Side chains at the interface of a minibinder and adenosylcobinamide kinase

The target was adenosylcobinamide kinase from Spirochaetota, possibly a single domain of it: MKVLITGGIKSGKSSYALKIAGGFQGDKTFIATATAFDEEMKRRIEIHREERDPGFRTVEEPLYIQKAKGTNIVLDCLTMWMNNLFFNGIEDQWKEILTFFLNNLPENAVIVTNEVGLGNIPPDRISRKYNEYLAAANKLTAGKVDRVIMMISGIPLIVKDRKE

The starting design was a 65-residue helical minibinder: GIDELLKKFEEKVEKTSKYIAKELMRRYFENMPDEEVKKILRELLKRTKSPDLKEVIEEVLKELN

Modelled complex:
């Protein structure tokens, strides 16, 4: 089963992603796109993950997500992935990278993102481009997965179910 | 350390925008208790010389109350 989980900040997306992936059989790989800026914060992030779900192996891949491999995967998240692309000046590679990643997804995958378009429109061009690219990435991903779930205040709402 | 965090957030604002840096800051601290985040952000606010980063930090602090 391939699932996209979207929603706002603090909506429970990451926790719900781990809950779904916890039901997968076999080894689980957590692809972390948010990188710690310093060793102290890195240790705190890693400790919290290990304490919550010891069945996951964490791989840090901020940019080239298509290179990460696993039998069952959680990608957390497209939002930070796109942020990283912009910071590194390679944002225009987003579609090639994501297309390859989506075409090579294992049978069981959970992808986390932020919903775009429910907030204020930023005034500057680069910020609007970021939202445009993230919205396009979300749309591309939603078309490739079996189920899309929107998290609303900790409550999952199924928006797409391909079995329909 | 705090100095590494400060440098990275200042670089993000400079290389991208206040909006994109704010998104990073929200996501970076998302799984940390709010009181701990407030302490870190107040320390960054004291140290930064970037007016843009000050604005981003202040906005995030308001969201945490």
């Amino acid at each position: 089963m391939k699932v996209l989980i979207t929603g706002g900040i603090k909506s429970g997306k990451s926790s719900y992603a781990l809950k779904i992936a916890g039901g997968f059989q076999g080894d689980k790989t957590f692809i972390a796109t948010a990188t710690a800026f310093d060793e102290e914060m890195k240790r705190r992030i890693e400790i919290h993950r290990e304490e919550r779900d010891p069945g996951f192996r964490t791989v840090e891949e901020p940019l080239y997500i298509q290179k990460a491999k696993g039998t069952n995967i959680v990608l957390d998240c497209l939002t930070m992935w796109m942020n990283n692309l912009f910071f590194n000046g390679i944002e225009d590679q987003w579609k090639e990278i994501l297309t390859f990643f989506l075409n090579n997804l294992p049978e069981n995958a959970v992808i986390v993102t932020n919903e775009v378009g429910l907030g204020n429109i930023p005034p500057d061009r680069i910020s609007r481009k970021y939202n445009e690219y993230l919205a396009a990435a979300n749309k591309l991903t939603a078309g490739k997965v079996d189920r899309v779930i929107m998290m609303i205040s900790g409550i999952p709402l199924i928006v797409k179910d391909r079995k329909e | 350390g705090i100095d590494e965090l400060l440098k990275k957030f200042e670089e993000k604002v400079e290389k991208t925008s206040k909006y994109i840096a704010k998104e990073l800051m929200r996501r970076y601290f998302e799984n940390m208790p709010d009181e701990e985040v407030k302490k870190i952000l107040r320390e960054l606010l004291k140290r930064t010389k970037s007016p843009d980063l000050k604005e981003v930090i202040e906005e995030v602090l308001k969201e945490l109350n």

The site on the target combined hydrophobic side chains (Ile9, Phe37, Met41, Met80, Phe86, Phe87, Ile126) with polar ones (Asn83, Ser127, Asn131) and several charges, including Lys10, Lys13, Arg44 and Asp76. The binder's first two helices made most of the contacts. Nothing was measured; all structures and effects on binding were predicted by a model.

Each step was made on, and compared with, the best design up to that point, called the reference. Mutated residues always belong to the binder.

Step 1 was Arg27→Val, in helix 2. The arginine lay against the target's Ile9 and Met80, formed a salt bridge with Asp76 and a hydrogen bond with Asn114, and sat near Lys13. With valine adopted, the target was predicted to be held more tightly, and this became the reference. Val27 kept only the Met80 contact, while binder Glu30 gained a salt bridge to target Lys13. Relieving repulsion with that lysine may have outweighed the lost polar bonds.

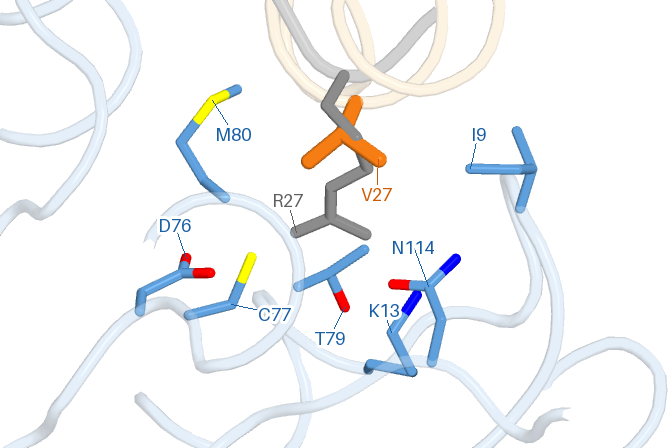
Arg27→Val, with the old side chain in gray, the new one in orange, and target residues including Lys13, Asp76 and Met80 in blue. Throughout, dashed lines are the polar contacts of just the one model drawn; the text goes by what most predictions agree on, which may be fewer bonds.

Step 2, Glu30→Asp, shortened a loop residue that met the target's Ile9, Lys13 and Lys10 backbone. The modelled hold was neither tighter nor looser, and the reference stayed. Aspartate kept those partners, including the salt bridge to Lys13, so either length seemed to fit.

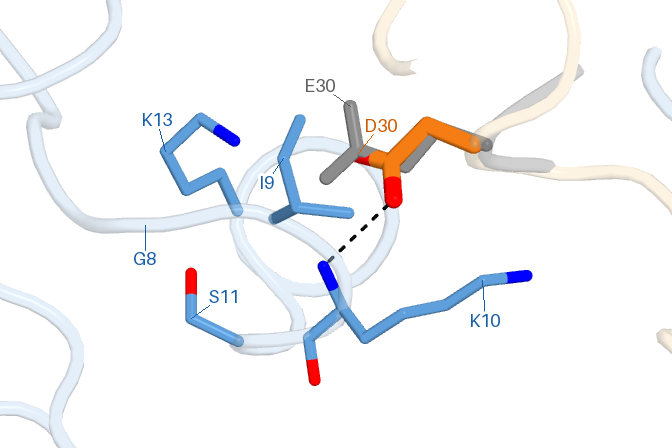
Glu30→Asp beside target Ile9, Lys10 and Lys13.

Step 3 was Lys12→Phe/Leu24→Asn. In helix 1, Lys12 hydrogen-bonded to target Asn83 and touched Phe87; in helix 2, Leu24 rested on target Met80 and Asn83. The pair appeared strongly favorable to predicted binding and was carried forward. Phe12 lay against Asn83 and Phe87, while Asn24 kept the leucine's contacts and added hydrogen bonds to Asn83. Plausibly, position 24 took over the polar role as position 12 gained an aromatic contact, though neither mutation was tested alone.

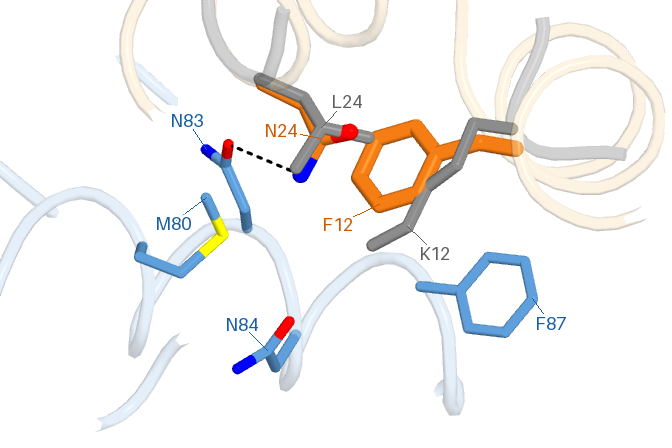
Lys12→Phe/Leu24→Asn with target Met80, Asn83 and Phe87.

Step 4, Tyr28→Ile, replaced a helix 2 ring that touched target Ala34, Phe37, Met41 and Met80. Per the model, affinity probably changed little, so tyrosine stayed. Isoleucine still reached Phe37 and Met80, which may have been enough hydrophobic contact.

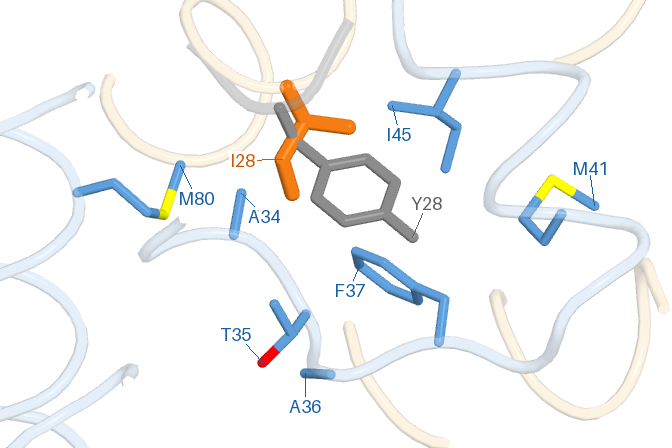
Tyr28→Ile among target Ala34, Phe37, Met41 and Met80.

Step 5 was Ile20→Phe, where helix 2 nestled against target Ile126, Ser127 and Tyr130. With phenylalanine there, the target was expected to be held more weakly, and the mutation was dropped. The ring reached target Asn83 and Phe86 but left Ser127, which also lost its hydrogen bond to binder Ser17. The extra bulk probably disturbed the neighboring fit.

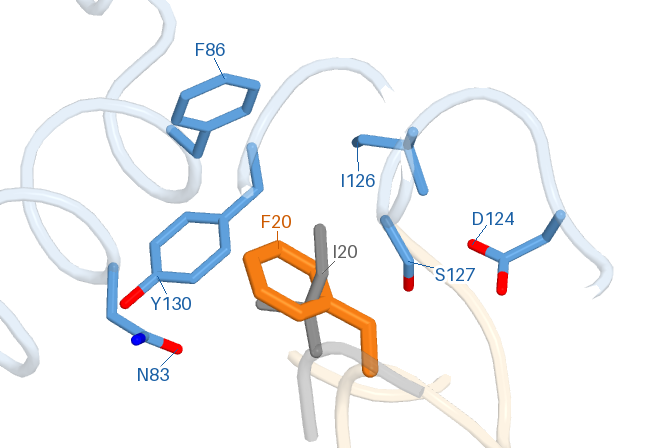
Ile20→Phe near target Phe86, Ile126, Ser127 and Tyr130.

Step 6 was Thr16→Leu/Tyr19→Ser. Thr16, ending helix 1, touched target Phe86; Tyr19, in helix 2, spanned target Pro122, Ser127 and Tyr130 and hydrogen-bonded to Asn131. The computed hold was far looser, and the reference stood. Leu16 added contact with target Phe87, but Ser19 only grazed Pro122 and Ser127. Losing the ring was a likely cause, although this step could not separate the mutations.

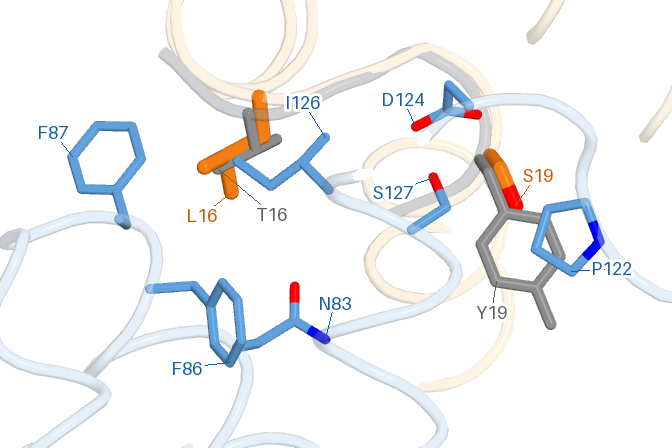
Thr16→Leu/Tyr19→Ser with target Phe86, Phe87, Pro122 and Ser127.

Step 7 was Asn24→Ile/Glu36→Lys. Asn24 hydrogen-bonded to target Asn83, while Glu36, in helix 3, paired with target Arg44 and hydrogen-bonded to His48. The combination seemed highly unfavorable to predicted binding and was set aside. Ile24 still touched target Met80 and Asn83 but lost the hydrogen bonds. Lys36 found target Glu40, yet put a positive charge beside Arg44. Lost bonding, repulsion or both could have been responsible.

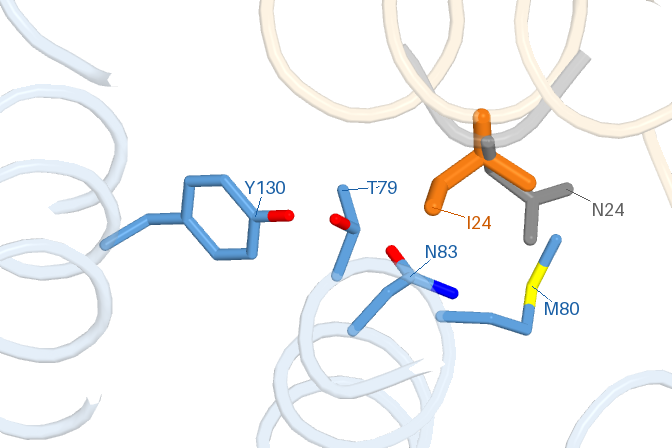
Asn24→Ile beside target Met80 and Asn83.

Step 8, Glu23→Val, changed a helix 2 residue that by then only brushed target Asn83 and Tyr130. According to the model, it probably boosted affinity, and it joined the reference. Valine made similarly faint contacts, adding target Thr79, so its own packing explained little. One possibility is that it avoided the cost of partly burying an unpaired charge.

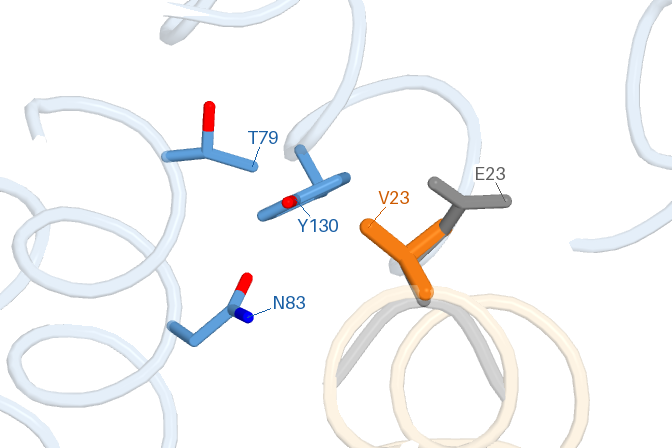
Glu23→Val near target Thr79, Asn83 and Tyr130.

Step 9 was Tyr19→Thr, at the ring covering target Pro122, Ser127, Tyr130 and Asn131. Were threonine adopted, the model predicted, the target would be held far more weakly, so tyrosine remained. Thr19 touched Pro122 and Ser127 but lost Tyr130 and the hydrogen bond to Asn131. As with serine earlier, a hydroxyl on a short side chain apparently could not replace tyrosine's reach.

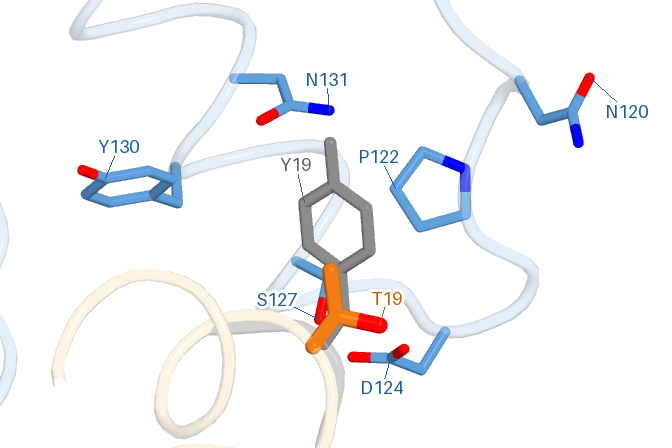
Tyr19→Thr among target Pro122, Ser127, Tyr130 and Asn131.

Step 10 was Glu11→Ile/Arg26→His. Glu11, in helix 1, leaned on target Phe87, and Arg26, in helix 2, on target Ile9. The predicted hold was about the same, and neither was kept. Both replacements retained those partners, suggesting tolerant positions, though opposing effects could have cancelled.

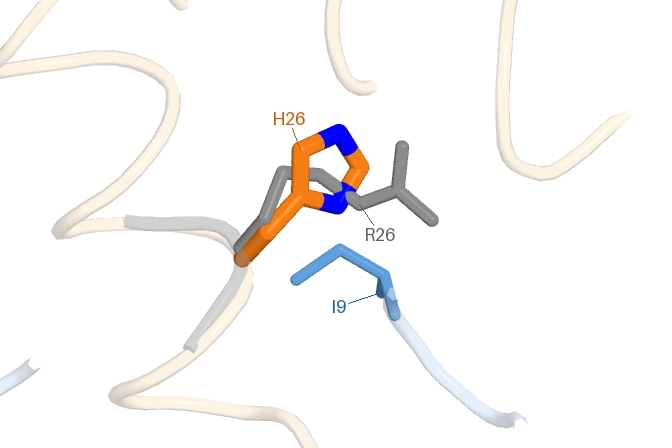
Arg26→His next to target Ile9.

Step 11, Glu4→Asp, shortened a helix 1 residue touching target Asp38. It seemed inconsequential for modelled binding, and the reference stayed. Asp4 only skimmed target Phe37; probably neither acid contributed much.

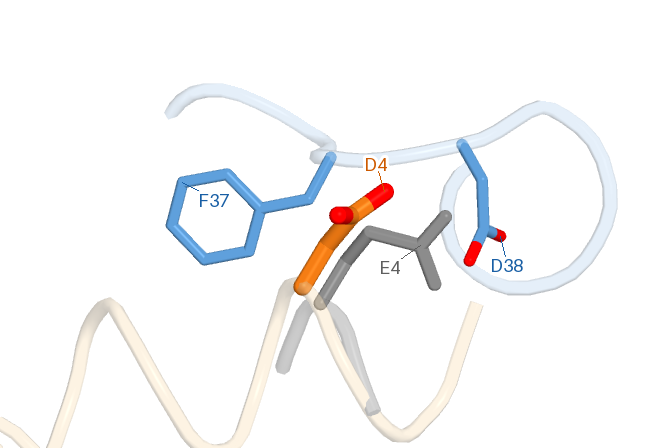
Glu4→Asp with target Phe37 and Asp38.

Step 12 was Lys8→Tyr/Glu11→Ser, at helix 1 residues touching target Phe37 and Phe87, respectively. Per the model, the pair probably raised affinity, and it became the reference. Tyr8 bridged both phenylalanines, while Ser11 stayed against Phe87. A broad ring plausibly suited this aromatic surface, but the serine's share could not be separated.

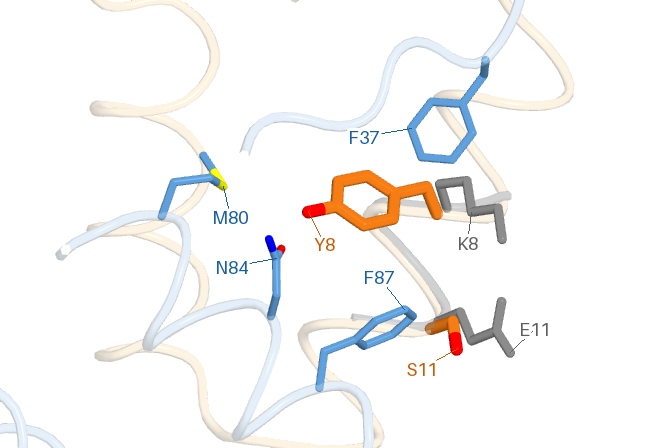
Lys8→Tyr/Glu11→Ser beside target Phe37 and Phe87.

Step 13, Glu30→Gln, neutralized the loop residue that paired with target Lys13 and contacted Ile9 and Lys10. With glutamine in place, the target was expected to be held about equally tightly, and glutamate stayed. Gln30 was left with only backbone hydrogen bonding to Lys10, suggesting that the salt bridge offered little net benefit.

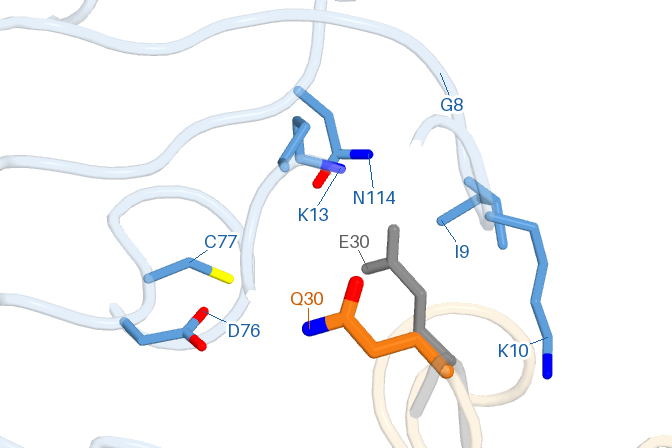
Glu30→Gln near target Ile9, Lys10 and Lys13.

Step 14 was Ile20→Asp/Tyr28→Trp. Ile20 sat against target Ile126, Ser127 and Tyr130; Tyr28 now touched target Ile45 and Met80 and hydrogen-bonded to the Thr35 backbone. The computed hold was much looser, and both were discarded. Trp28 kept the tyrosine's contacts and added target Phe37 and Met41, whereas Asp20 retained only Tyr130. A charge in a hydrophobic spot was the likelier cause, though tryptophan was never tested alone.

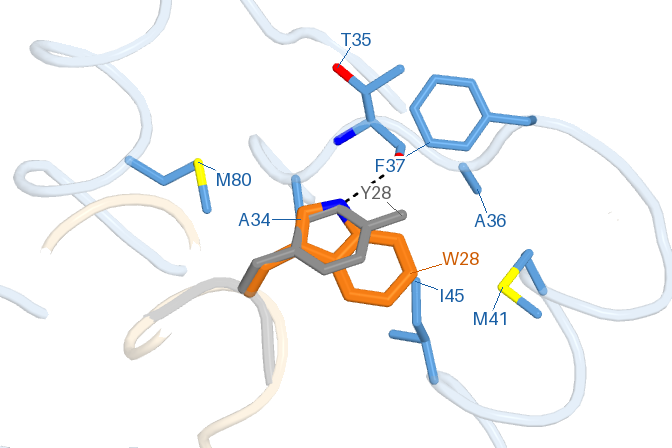
Tyr28→Trp among target Thr35, Phe37, Met41, Ile45 and Met80.

Step 15, Ser17→Asn, altered the loop between helices 1 and 2, where serine hydrogen-bonded to target Ser127. It appeared to matter little for predicted binding and was not kept. Asparagine bonded to target Asp124 as well as Ser127, perhaps merely replacing bonds otherwise made with water.

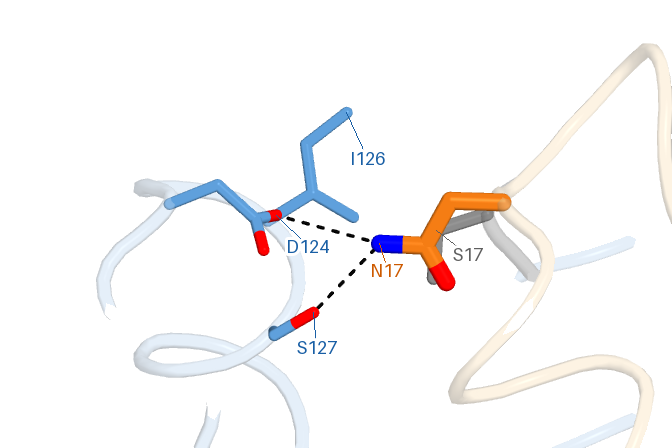
Ser17→Asn with target Asp124, Ile126 and Ser127.

Step 16 was Asp52→Glu, at a helix 4 position without lasting target contact. In the model, affinity was probably unaltered, and the reference stood. Glutamate did not engage the target either, which likely explained the result.

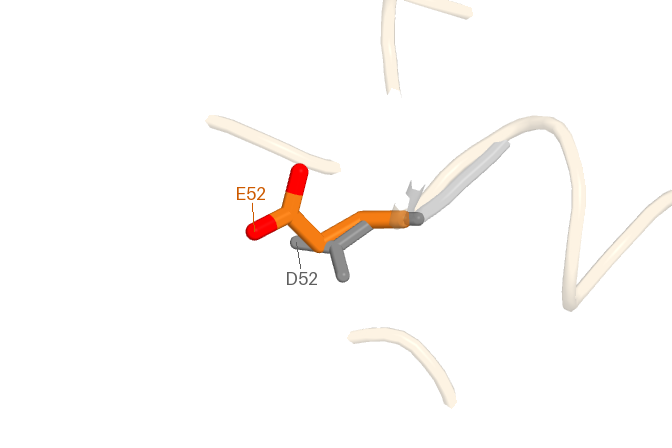
Asp52→Glu, with no target residue near enough to draw.

The best design overall came from step 12 and was predicted to bind far better than the start. It carried Lys8→Tyr/Glu11→Ser/Lys12→Phe/Glu23→Val/Leu24→Asn/Arg27→Val.

Its sequence was: GIDELLKYFESFVEKTSKYIAKVNMRVYFENMPDEEVKKILRELLKRTKSPDLKEVIEEVLKELN

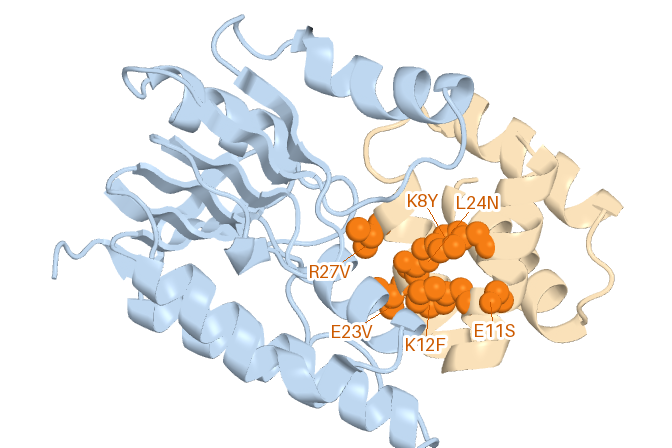
The whole final complex, with the target in pale blue, the binder in pale orange and side chains that differ from the start as orange spheres.

Against this target, the predictions favored a binder anchored by helix 2, with Tyr19 reaching target Asn131 and Ile20 fitting against Ile126 and Tyr130. They preferred valine to the long charged residues at binder positions 23 and 27. On the evidence of paired mutations, they also favored Asn24 as a hydrogen-bond partner for target Asn83, and aromatic rings at binder positions 8 and 12 facing the target's Phe37 and Phe87 surface. Binder positions 4, 17, 28, 30 and 52 tolerated the single substitutions tried. The predictions argued against short side chains at 19 and phenylalanine at 20 and, with less certain attribution, against aspartate at 20, isoleucine at 24 and a positive charge at 36 beside the target's Arg44.